Scientist: The starting design is a nanobody against the transcription elongation factor GreAB from Betaproteobacteria.

Target: MNTTLSNTERMLTEIDYFRLSKLDKLSYPIELEDGLDAAEVVDSAEIPDDVVTMNSLFVIADDTTGHRTQLRLCYPGNAAPAQGNISVLSPAGASMLGLRCGAIASWRSLQGEVRFARIVELLFQPEAAGDYSL

Starting nanobody: QVQLQESGGGLVQPGGSLRLSCAASGTIYMYDGAGWYRQAPGKERELVASIYTGDRTKYAESVEGRFTISRDNVKNTLYLQMNSLKPEDTAMYYCRDIVTDSWGQGTQVTVSS

How does it sit?

Colleague: The structures and outcomes here all come from a structure prediction model, with no experimental check. Numbering runs sequentially along each chain, without an antibody scheme. The nanobody's CDR2 lies along the target stretch from Lys25 to Glu33, where binder Ser50, Tyr52 and Lys58 hydrogen-bond to the backbone and binder Arg56 forms a salt bridge with target Glu31. CDR3 reaches target Pro76, Ser87, Leu89 and Ser90. From the framework, Leu47 rests against target Asp24, Leu26 and Ser27, and Asn73 against target Leu110.

Scientist: The first step is T100V in CDR3, where the binder's threonine only grazes target Pro76 and Ala79. What happens?

Colleague: The modelled interface improves greatly, and this design becomes the parent, the one to which later substitutions are applied and compared. Val100 settles against target Ala79 and Pro81. Valine has nearly threonine's shape, with a methyl in place of the hydroxyl, which probably suits these nonpolar neighbors.

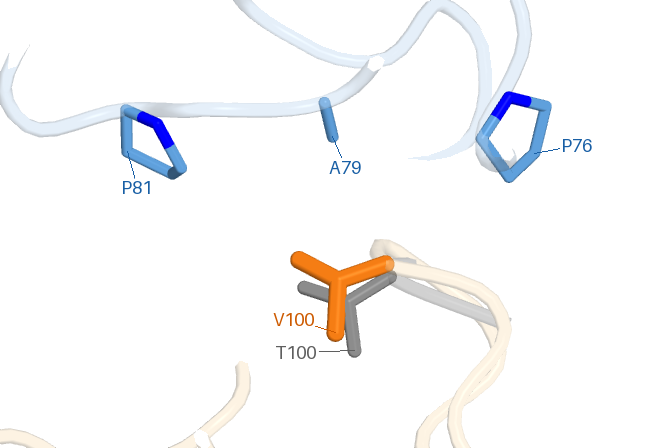
T100V beside target Pro76, Ala79 and Pro81, with the old side chain in gray, the new one in orange and target residues in blue. Each close-up shows one of several predicted models, with close polar atoms joined by dashes; only those that persist from model to model count as bonds in the text.

Scientist: T53V makes the same exchange in CDR2. Binder Thr53 touches target Pro91, Ser109 and Leu110 and hydrogen-bonds to the backbone of Arg108.

Colleague: That is computed to be unfavorable, so the parent stays. Val53 lies against target Arg108 and Leu110, but the hydrogen bond and the Pro91 and Ser109 contacts are gone. Binder Tyr29 picks up target Pro81, evidently without compensating. This hydroxyl has a partner, so removing it may carry a cost in this parent.

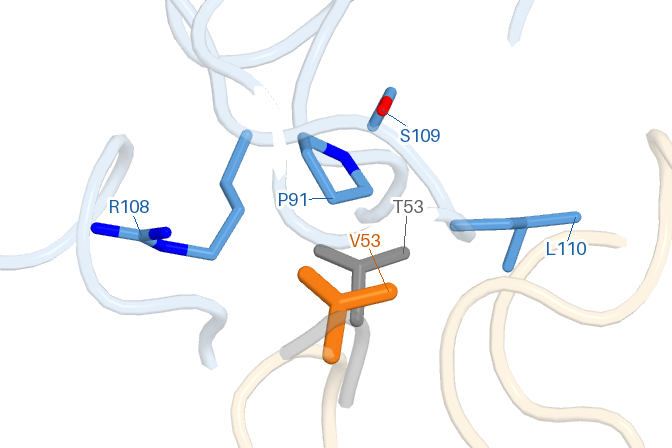
T53V with target Pro91, Arg108, Ser109 and Leu110.

Scientist: What about Y52S? In the parent, binder Tyr52 hydrogen-bonds to the backbone of target Ser27 and Leu89, and lies against Ser27, Tyr28, Pro29 and Pro91.

Colleague: Predicted affinity decreases. Ser52 keeps no stable contact with the target. Others appear: binder Tyr31 meets target Leu110, Gly54 makes a backbone hydrogen bond with that same leucine, and Arg56 pairs with target Glu33. Serine retains a hydroxyl, but it is presumably too short to span the gap the ring fills.

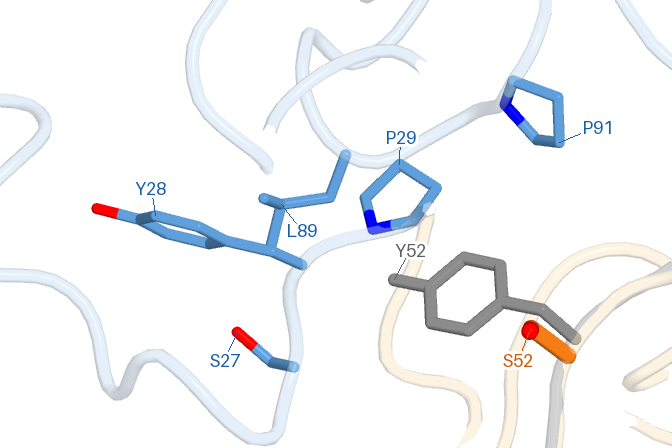
Y52S with target Ser27, Tyr28, Pro29, Leu89 and Pro91.

Scientist: And Y52I, putting a branched hydrocarbon where that ring meets the target's prolines?

Colleague: A large predicted loss. The model can no longer place the nanobody reliably, so there are no new contacts to describe. Isoleucine has neither a flat face nor a side-chain hydrogen-bonding group, and either absence could matter.

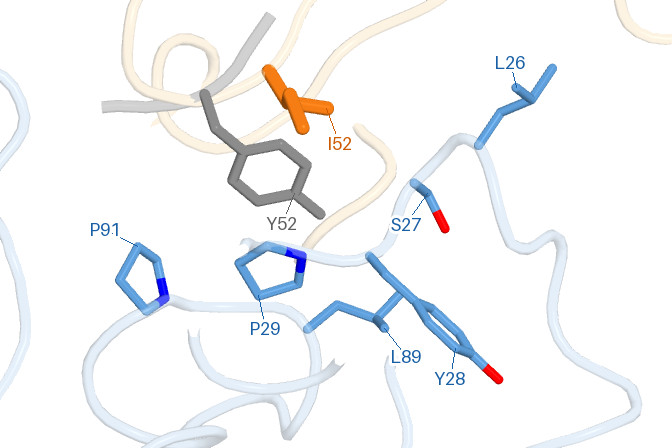
Y52I with target Leu26, Ser27, Tyr28, Pro29, Leu89 and Pro91.

Scientist: S50M is also in CDR2. The binder's serine hydrogen-bonds to the backbone of target Leu26.

Colleague: The modelled interface deteriorates sharply, and the docking becomes uncertain. Methionine cannot donate that bond, and its length may crowd a spot where the two chains come close.

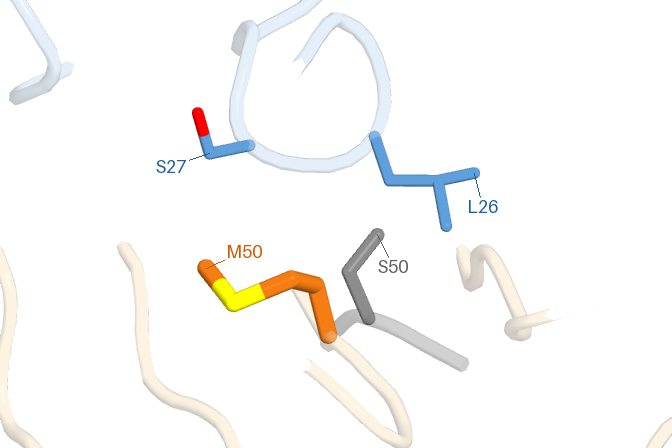
S50M with target Leu26 and Ser27.

Scientist: Y52N puts a polar amide in place of the tyrosine that bonds to target Ser27 and Leu89. How does it fare?

Colleague: It is computed to be strongly unfavorable, with no dependable binding arrangement. Asparagine can hydrogen-bond, but it likely lacks the reach to join both target segments and the surface to cover the prolines.

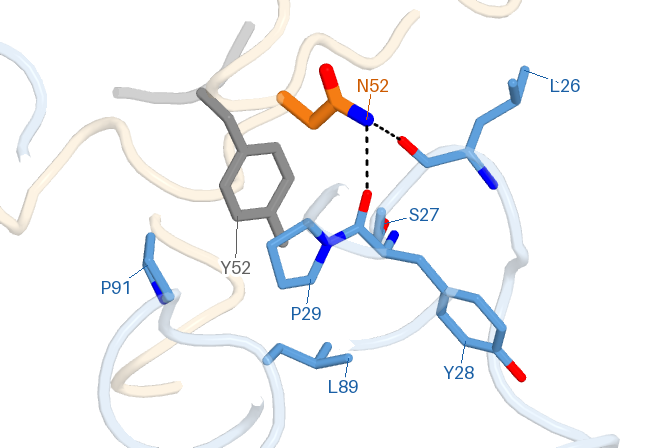
Y52N with target Leu26, Ser27, Tyr28, Pro29, Leu89 and Pro91.

Scientist: With S50Y, the serine bonded to target Leu26 gives way to another hydroxyl-bearing residue.

Colleague: Predicted affinity decreases steeply, and the model settles on no trustworthy complex. Tyrosine carries its hydroxyl at the far end of a bulky ring, so it probably can neither fit the space nor reproduce serine's short-range bond.

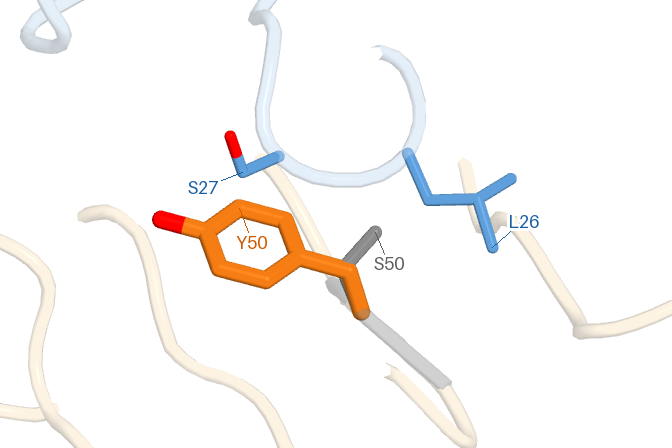
S50Y, with the variant laid onto the earlier design's pose, beside target Leu26 and Ser27.

Scientist: Now K58A. This CDR2 lysine hydrogen-bonds to the backbone of target Lys25 and Tyr28, leans on Leu26 and forms a salt bridge with Glu33.

Colleague: The predicted loss is large, and the nanobody's position is again unresolved. Backbone carbonyls and a carboxylate make a natural home for lysine's positive tip, while its hydrocarbon stem can cover the leucine. Alanine gives all of that up at once, so we cannot say which part matters most.

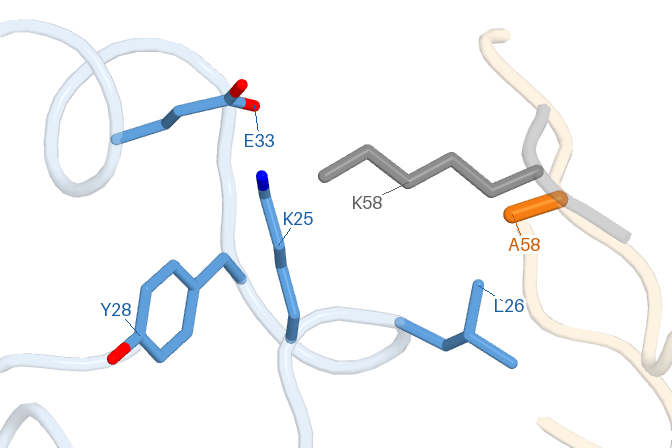
K58A with target Lys25, Leu26, Tyr28 and Glu33.

Scientist: Next door is Y59G, where the binder's tyrosine just brushes target Leu26.

Colleague: The modelled interface is essentially unchanged, and the parent is kept. Gly59 has the same marginal contact. The ring seems to add little to the interface, though that says nothing about its role in the nanobody's own stability.

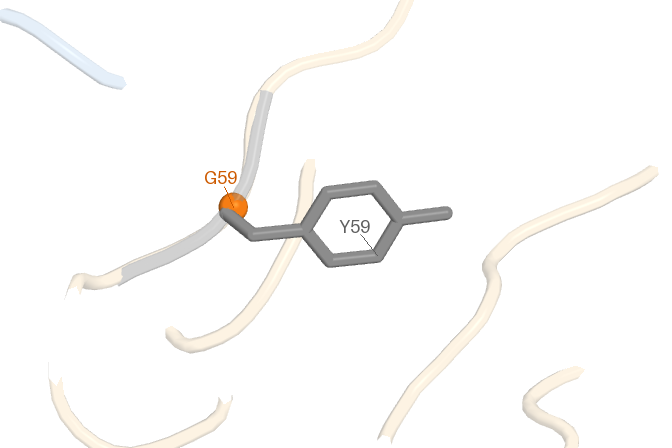
Y59G, with no target residue close enough to be drawn.

Scientist: What does Y31L do in CDR1? Binder Tyr31 makes only glancing contact with target Leu110.

Colleague: It brings a predicted gain and is carried forward alongside T100V. Leu31 is just as marginally in touch with Leu110, so the contacts do not explain the result. An effect on the loop's shape is possible, but that is conjecture.

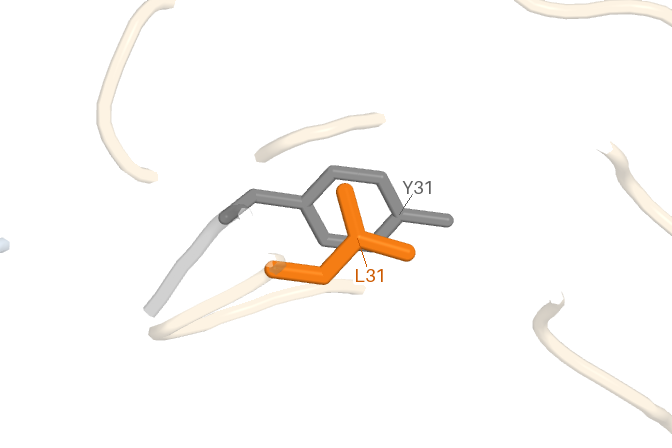
Y31L, with no target residue near enough to be shown.

Scientist: Beside it, D32E lengthens an acidic binder side chain that rests on target Pro91.

Colleague: Predicted affinity increases, and Glu32 joins the parent. It still rests on Pro91, with no new salt bridge or hydrogen bond to the target. The extra methylene might fit the proline better or give the charge more room, but the contacts leave the reason open.

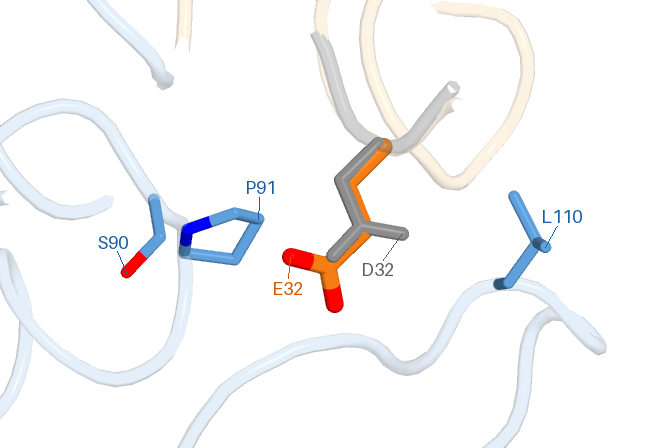
D32E with target Ser90, Pro91 and Leu110.

Scientist: T53V comes up again on this parent. Binder Thr53 still bonds to the backbone of target Arg108 and touches Pro91, Ser109 and Leu110.

Colleague: This time the substitution is computed to be about neutral, and threonine stays. Val53 again contacts only target Arg108 and Leu110. The same hydrogen bond is lost without a clear penalty, so it looks dispensable here. The CDR1 substitutions may cushion its removal, though nothing shows how.

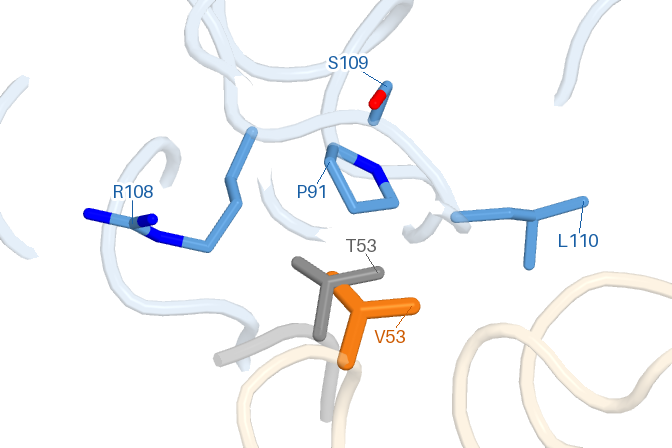
T53V on the updated parent, with target Pro91, Arg108, Ser109 and Leu110.

Scientist: How about S50V, a compact nonpolar replacement for the serine bonded to target Leu26?

Colleague: The modelled interface deteriorates badly. Val50 hardly reaches Leu26, and its neighbors suffer too: binder Leu47 loses target Asp24 and Ser27, and Tyr52 loses target Pro91. Valine, methionine and tyrosine are all larger than serine and all lack its close-set hydroxyl. That suggests a need for a small hydrogen-bond donor, although size and bonding are not tested separately.

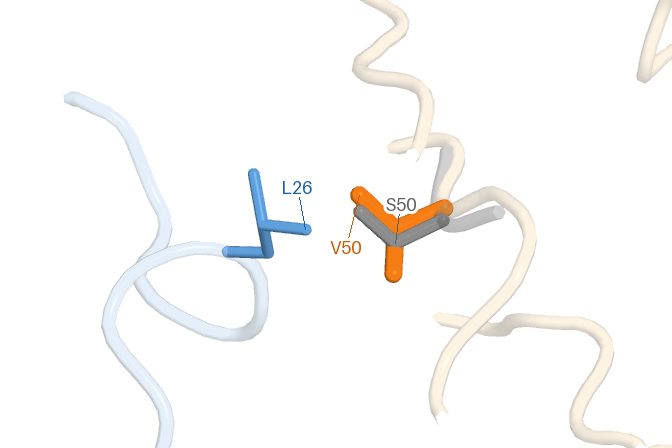
S50V with target Leu26.

Scientist: Then Y52L, at the tyrosine that links the target's Ser27 to Pro29 stretch with Leu89 and Pro91?

Colleague: That is computed to be unfavorable, so Tyr52 remains. Leu52 touches only target Ser27. Binder Thr53 loses its bond to target Arg108 and its contact with Ser109, and Ile98 lets go of target Leu89. Binder Val99 takes up Leu89 and Arg56 pairs with target Glu33, apparently to insufficient effect. Neither polar nor aliphatic replacements match tyrosine, probably because it combines reach, a flat ring and hydrogen bonding. The contacts do not show why serine and leucine cost less than isoleucine and asparagine.

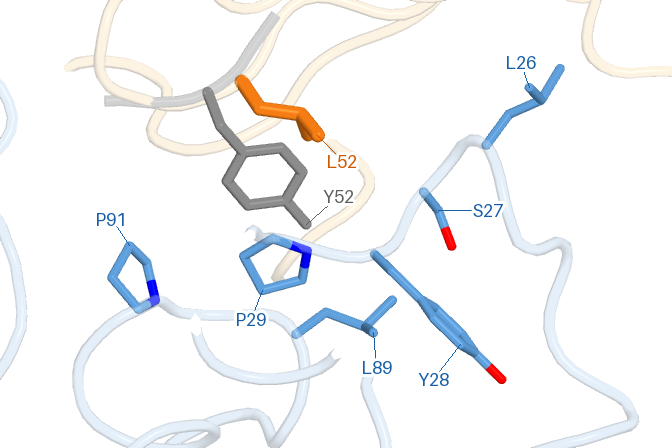
Y52L with target Leu26, Ser27, Tyr28, Pro29, Leu89 and Pro91.

Scientist: In CDR3, I98H replaces an isoleucine that sits against target Ser27 and Leu89.

Colleague: It gives a large predicted loss and is not kept. His98 holds on to Ser27 but loses Leu89. A polar, planar imidazole is likely a poorer partner for that leucine than a branched hydrocarbon.

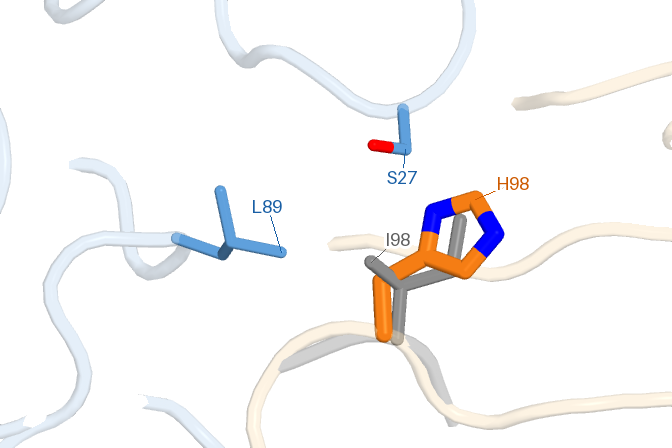
I98H with target Ser27 and Leu89.

Scientist: Which design comes out best overall?

Colleague: The one carrying T100V, Y31L and D32E. Its modelled interface is much improved over the start and is predicted with confidence.

Final nanobody: QVQLQESGGGLVQPGGSLRLSCAASGTIYMLEGAGWYRQAPGKERELVASIYTGDRTKYAESVEGRFTISRDNVKNTLYLQMNSLKPEDTAMYYCRDIVVDSWGQGTQVTVSS

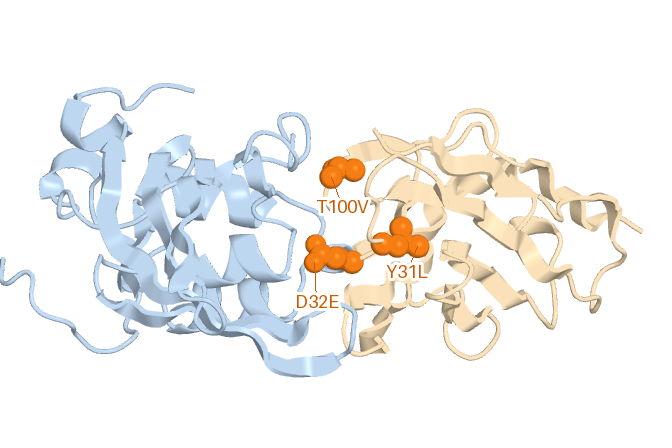
The whole final complex, with the target in pale blue, the binder in pale orange and the side chains that differ from the start as orange spheres.

Scientist: So what does this target want from a binder?

Colleague: The predictions favor a CDR2 that grips the exposed backbone from target Lys25 to Tyr28. That means a small hydroxyl side chain at binder position 50, tyrosine at 52 to bridge across to target Leu89 and Pro91, and a long, positive lysine at 58 that also reaches target Glu33. In CDR3 they favor branched nonpolar residues: Ile98 against target Leu89, and Val100 against target Ala79 and Pro81. Leu31 and Glu32 in the binder's CDR1 help for less clear reasons. Threonine is the safer choice at 53, while 59 tolerates losing its ring. They argue against enlarging Ser50, swapping Tyr52 for a smaller polar or aliphatic residue, truncating Lys58, or putting polar side chains such as histidine at 98 or threonine at 100.